Interviewer: The target is the allergen Asp f 15 from Talaromyces.

Target sequence: MKIPSTYPLVALLSLSPALAAKSKSTATFDTAYDNPSLSLSTVTCSNGEHGLVTRKYKVISDLPTRYVGGSPTVKAWNDPNCGACYALTYNHTKTVNVLAIDLAVGQFNVALSALNELTGGNAQDFGRVDVQYELVNPRECGMPAK

Starting minibinder sequence: QADKLKLAAAFAAYANAKGMSSEEQYKEFVRITDEFMKENGITDPEELKEYLSPGMYQLYMEYKKSQ

Modelled complex:
Amino acid sequence: MKIPSTYPLVALLSLSPALAAKSKSTATFDTAYDNPSLSLSTVTCSNGEHGLVTRKYKVISDLPTRYVGGSPTVKAWNDPNCGACYALTYNHTKTVNVLAIDLAVGQFNVALSALNELTGGNAQDFGRVDVQYELVNPRECGMPAK
Amino acid sequence: QADKLKLAAAFAAYANAKGMSSEEQYKEFVRITDEFMKENGITDPEELKEYLSPGMYQLYMEYKKSQ
Repeated sequence: MKIPSTYPLVALLSLSPALAAKSKSTATFDTAYDNPSLSLSTVTCSNGEHGLVTRKYKVISDLPTRYVGGSPTVKAWNDPNCGACYALTYNHTKTVNVLAIDLAVGQFNVALSALNELTGGNAQDFGRVDVQYELVNPRECGMPAK
Repeated sequence: QADKLKLAAAFAAYANAKGMSSEEQYKEFVRITDEFMKENGITDPEELKEYLSPGMYQLYMEYKKSQ
């Protein structure tokens, strides 16, 4: 009878949750974020120290990307995560960088154009998809580096 | 009216926020929004989606739910 082979401690350490994966969420869309004239005075990341209006952006079309939306990391008005850039990955193969301009409860809620880019044009058919996400440098969304 | 609500939401958060917590600022936002609904005969909060971003609408609804 064979006893289970030796388990190299190195292999077990490589499975540590601390080395594991990007965060998990879902993503939906809202066509309000595809409106180039949507006033940034009406979004969660409006004014205050971390706000987009404070940084001289007035409407969505003033932003350096159209791939914008609400993020579950934005918890309130003037959240430090306002203007953060998230790399959303769908199906382990497609990644789209989304600029956080608004709050979203429990998941990402992004421009239809962004979810279509992520899903190969299937945003409306899918409605909501599983994603992994990670915080990336603001330059990945065209924002000034920190 | 629509421009006034957008202005009031942004200005309430900014102009009245000095020395106030985020919750105090959002109480004022909710109060102004409730008054807007009353003044315009809006009884279904779903109609607020025409005036608020998706996130601000959600924030209003979550705050109201916590009342």

Designer: All the structures and binding effects here come from computation, not measurement.

Interviewer: What does A12N/Y26V do to the binder?

Designer: It is expected to enhance affinity. In helix 1, A12 has no stable contact, whereas asparagine hydrogen-bonds to the target's S41 backbone and S46 and rests against N47. In helix 2, valine gives up Y26's hydrogen bond to the target's W77 backbone. The new polar contacts probably outweigh that loss, and this variant becomes the incumbent.

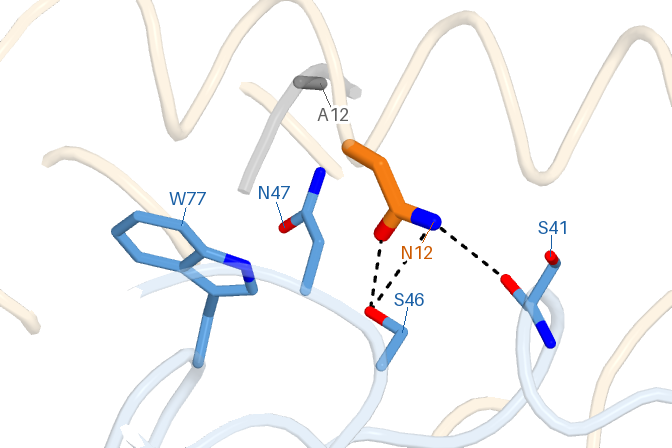
A12N near target S41, S46, N47 and W77, with the old side chain gray, the new one orange and target residues blue. Each close-up shows one of several predicted models, with close polar atoms joined by dashes; the discussion ignores those that don't recur across predictions.

Interviewer: What about N12P/Y51S/P54R?

Designer: A large predicted loss, with no reliable placement of the binder. In the incumbent, P54 in helix 4 sits against the target's D30, A32 and Y33, while Y51 only grazes T42. Arginine may be too bulky there, but proline at 12 also removes the hydrogen-bonding amide and could distort helix 1.

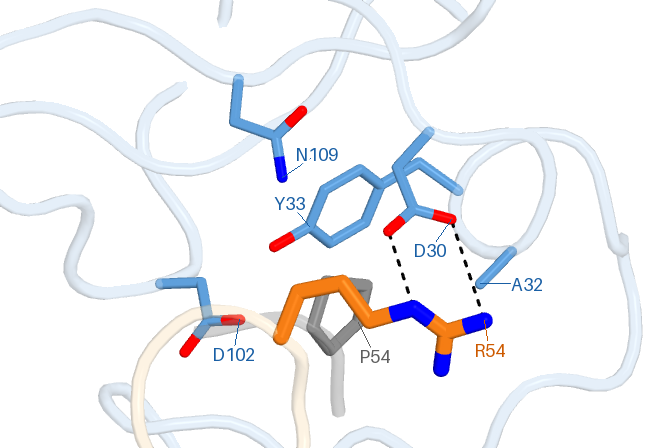
P54R with target D30, A32, Y33, D102 and N109.

Interviewer: And Q25M/P54L?

Designer: Predicted affinity falls sharply, and the binding mode is again uncertain. The binder's Q25, in helix 2, lies against target W77. Methionine removes its polar tip, while leucine replaces the compact, rigid ring at 54. Either could be responsible.

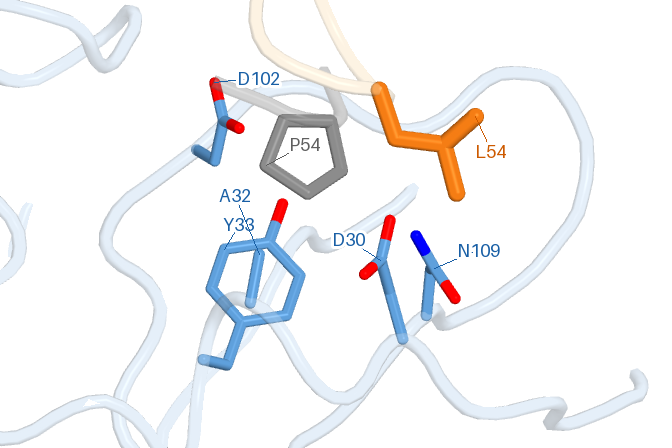
P54L with target D30, A32, Y33, D102 and N109.

Interviewer: How does N12A/P54L/G55V fare?

Designer: It is expected to reduce affinity greatly, and no dependable complex emerges. Besides replacing P54, it strips away N12's side-chain hydrogen bonds. The binder's G55 bonds through its backbone to target D102, a close approach that a branched valine might obstruct.

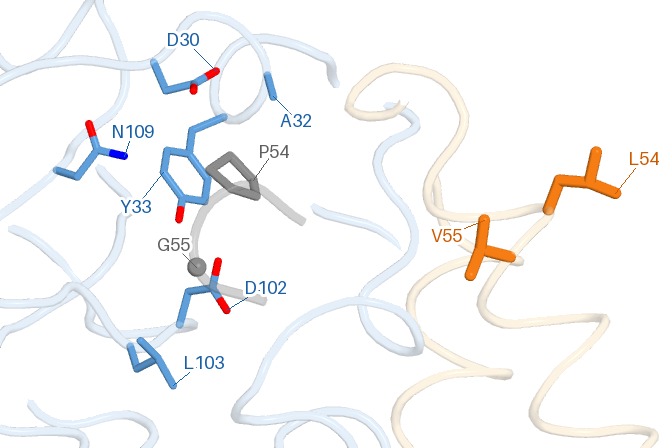
P54L/G55V with target D30, A32, Y33, D102, L103 and N109.

Interviewer: What happens with N16E/E50D?

Designer: A predicted gain, so both substitutions carry forward. Glutamate at 16 in helix 1 keeps asparagine's contact with target W77 and adds a hydrogen bond to N47, plausibly through its longer reach. Position 50 stays off the interface. The binder's N12 and Q25 gain bonds to the backbones of target V43 and W77 respectively, although S53 loses its backbone bond to T42.

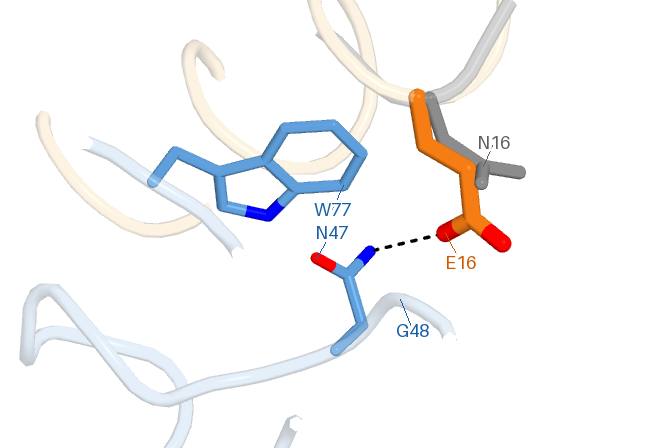
N16E with target N47, G48 and W77.

Interviewer: Where does A15K/E16P/E62S leave things?

Designer: With a steep predicted loss. Lysine at 15 loses alanine's contact with target W77, and serine at 62 loses glutamate's contact with V105. Proline at 16 still touches W77 but no longer bonds to N47. It may also bend helix 1, which would fit the binder's N12 losing its bonds to V43 and S46.

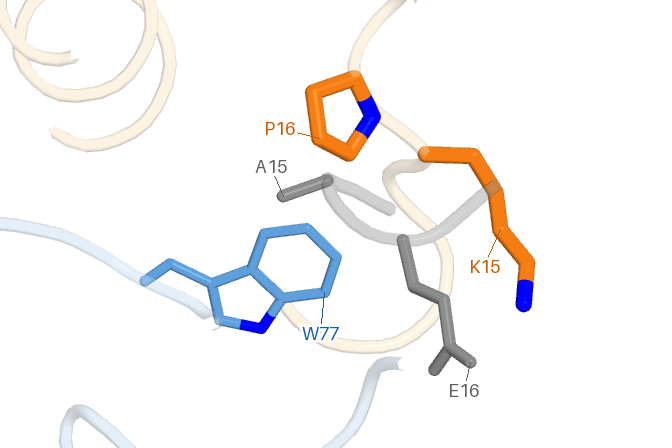
E16P and A15K with target W77.

Interviewer: What of N12Q/E16K/E62D?

Designer: These are expected to reduce affinity. Glutamine at 12 keeps the bond to target S46 but loses V43 and W77, suggesting that amide length matters. Lysine at 16 keeps W77 but loses N47, and the shorter aspartate at 62 hardly reaches V105.

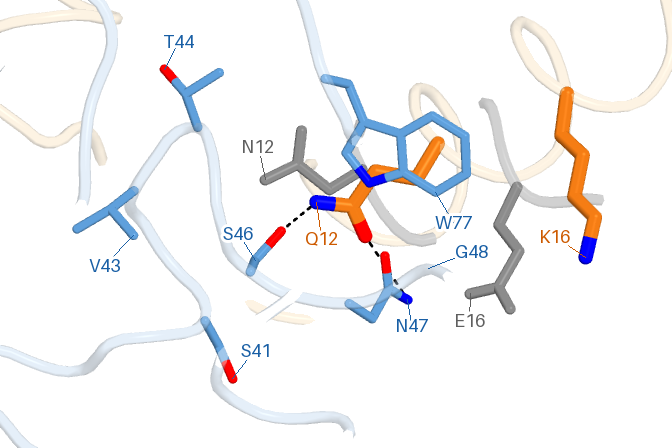
N12Q and E16K with target S41, V43, T44, S46, N47, G48 and W77.

Interviewer: And L5Y/T33S/Y57F?

Designer: The variant is expected to enhance affinity and takes over as incumbent. L5, in a loop near the binder's N-terminus, has no lasting contact, but the larger tyrosine lies against target L38 and T42. That added packing is the likeliest cause. Binder positions 33 and 57 stay clear of the target, though they could act indirectly.

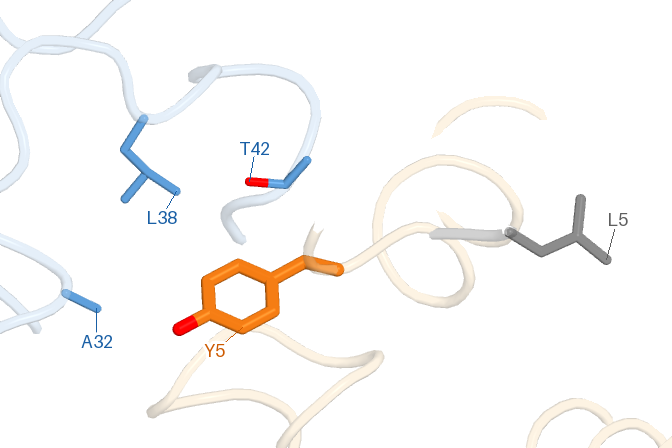
L5Y with target A32, L38 and T42.

Interviewer: What comes of A15V/S22P/E46Q?

Designer: A predicted gain, and all of them are kept. Valine at 15 offers target W77 more nonpolar surface than alanine, and proline at 22 in helix 2 meets A76, where serine had no contact. Binder position 46 remains outside the interface. The binder's F29 now touches W77 and N12 hydrogen-bonds to it, while E16 loses its W77 contact and N47 bond. A better fit around the tryptophan may explain the result.

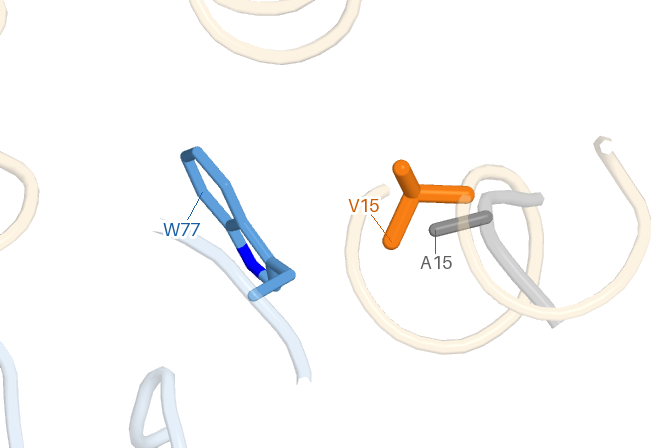
A15V with target W77.

Interviewer: How about A9H/E62M?

Designer: That is a predicted loss. Histidine at 9 only brushes target S41, and methionine at 62 touches V105 as glutamate does, so these contacts explain little. The cost may lie elsewhere: the binder's N12 loses its bonds to V43 and W77, and Y5 shifts from L38 to S39.

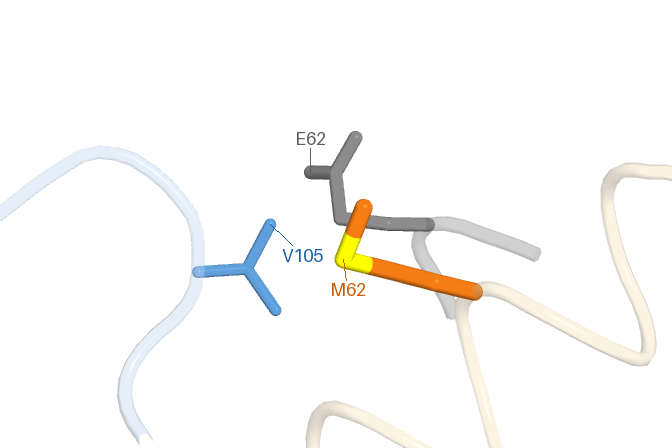
E62M with target V105.

Interviewer: And A9E/M56V?

Designer: Expected affinity drops a long way. Glutamate at 9 scarcely meets target S41. Valine at 56 keeps methionine's contacts with T44 and W77 and adds V43, but branched side chains suit helices less well and might reseat helix 4. The binder's N12 loses its V43 bond and V15 loses W77, though the contacts don't fully explain so large a drop.

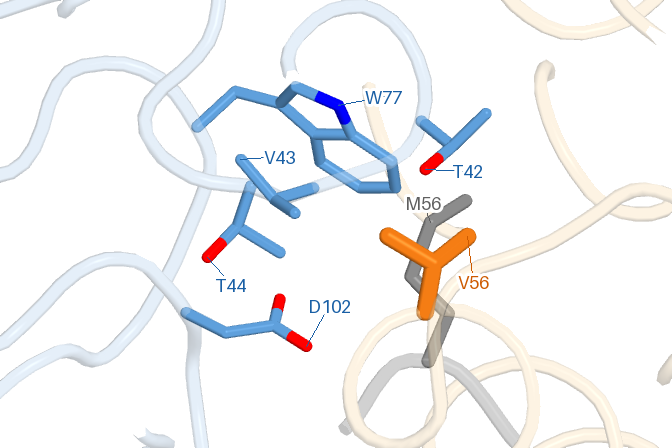
M56V with target T42, V43, T44, W77 and D102.

Interviewer: What does F29M/Q58T give?

Designer: A predicted loss. Methionine at 29 gives up phenylalanine's contact with target W77, and the binder's F11 loses that contact too. Threonine at 58 still touches V105 but lacks glutamine's hydrogen bond to its backbone, probably because it is too short.

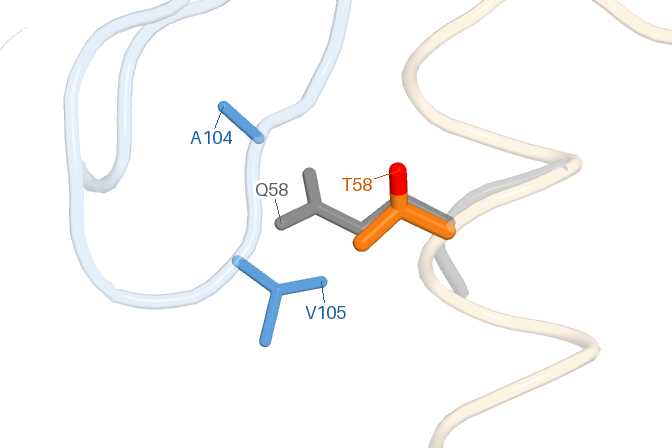
Q58T with target A104 and V105.

Interviewer: What about N12Q/P54F/Q58M?

Designer: It is expected to reduce affinity severely, and the binder has no trustworthy position. The incumbent's N12 bonds to target S41, V43, S46, N47 and W77, a network that a longer amide may not fit. Phenylalanine adds bulk at 54, and methionine at 58 cannot reproduce the bond to V105's backbone.

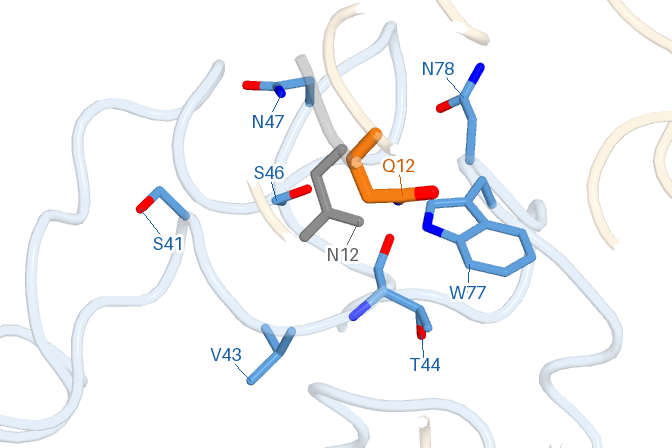
N12Q with target S41, V43, T44, S46, N47, W77 and N78.

Interviewer: And Q25P/S53K/E62F?

Designer: The predicted loss is large, with the docking unresolved. The binder's S53, in the loop before helix 4, touches target V43 and hydrogen-bonds to D102. Lysine complements that aspartate's charge but may not fit. Proline removes Q25's bond to W77 and could strain helix 2, while phenylalanine brings a bulky ring to the V105 contact.

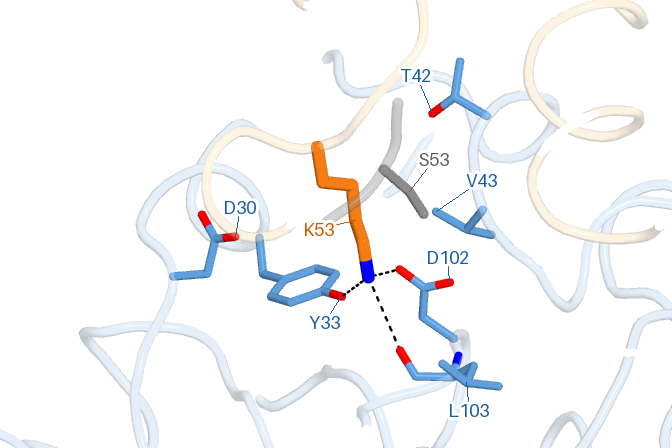
S53K with target D30, Y33, T42, V43, D102 and L103.

Interviewer: How does Q25N/P54D compare with the incumbent?

Designer: It brings a heavy predicted loss. Asparagine at 25 keeps both the packing and the backbone bond with target W77. Aspartate at 54 loses A32 and Y33 and only skims D30 and N109, putting negative charge near an acidic residue. That points toward P54D, although the binder's P22 and F29 also lose their target contacts.

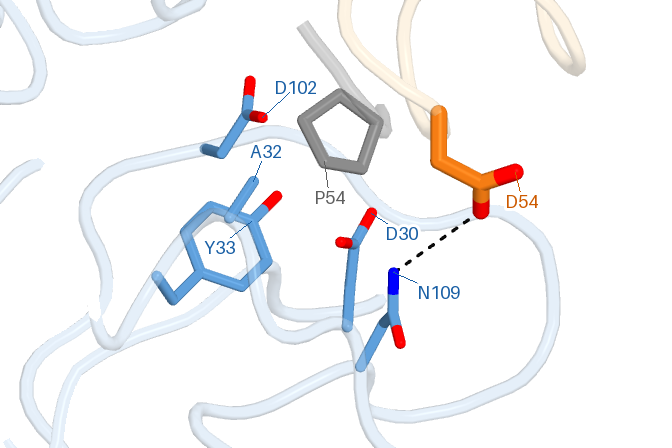
P54D with target D30, A32, Y33, D102 and N109.

Interviewer: And S53D/Q58M?

Designer: This is expected to reduce affinity markedly, and no credible binding mode appears. Aspartate at 53 replaces a hydroxyl bonded to target D102 with a like charge, which probably repels it. Methionine at 58 again removes the amide that bonds to V105.

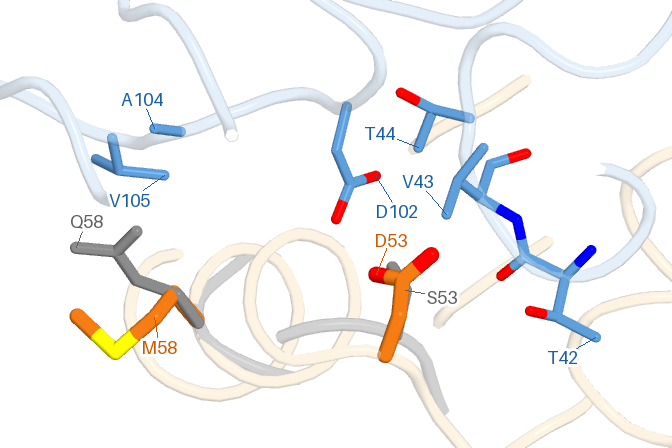
S53D/Q58M with target T42, V43, T44, D102, A104 and V105.

Interviewer: Which design comes out best overall?

Designer: The incumbent carrying L5Y/A12N/A15V/N16E/S22P/Y26V/T33S/E46Q/E50D/Y57F. It shows a large predicted gain over the start, and its interface is modelled with confidence.

Final sequence: QADKYKLAAAFNAYVEAKGMSPEEQVKEFVRISDEFMKENGITDPQELKDYLSPGMFQLYMEYKKSQ

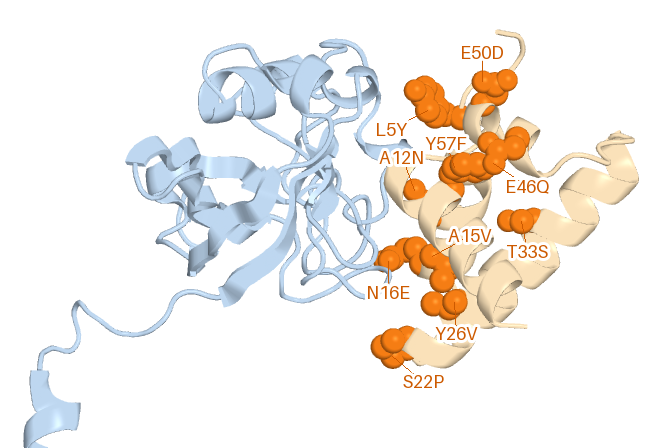
The final complex, with the target pale blue, the binder pale orange and side chains that differ from the start as orange spheres.

Interviewer: So what does this target want from a binder?

Designer: The predictions favor surrounding target W77 with nonpolar side chains, here the binder's F11, V15, F29, M56 and L59, with Q25 bonding to its backbone. They favor a short amide at binder position 12 for the target's S41 to N47 stretch, and glutamate at 16, which touches N47 and bonds to G48's backbone. The binder's Y5 extends the packing to L38 and T42, and P22 extends it to A76.

Around helix 4, they favor the binder's small S53 and G55 bonding to target D102, a compact P54 against D30, A32 and Y33, and the long Q58 and E62 reaching V105. They disfavor proline within helix 1, charge at binder positions 53 and 54, bulk at 54, and losing the amide at 58. Every variant replacing P54 has a large predicted loss, but substitutions always come in combination, so each single-position preference remains an inference.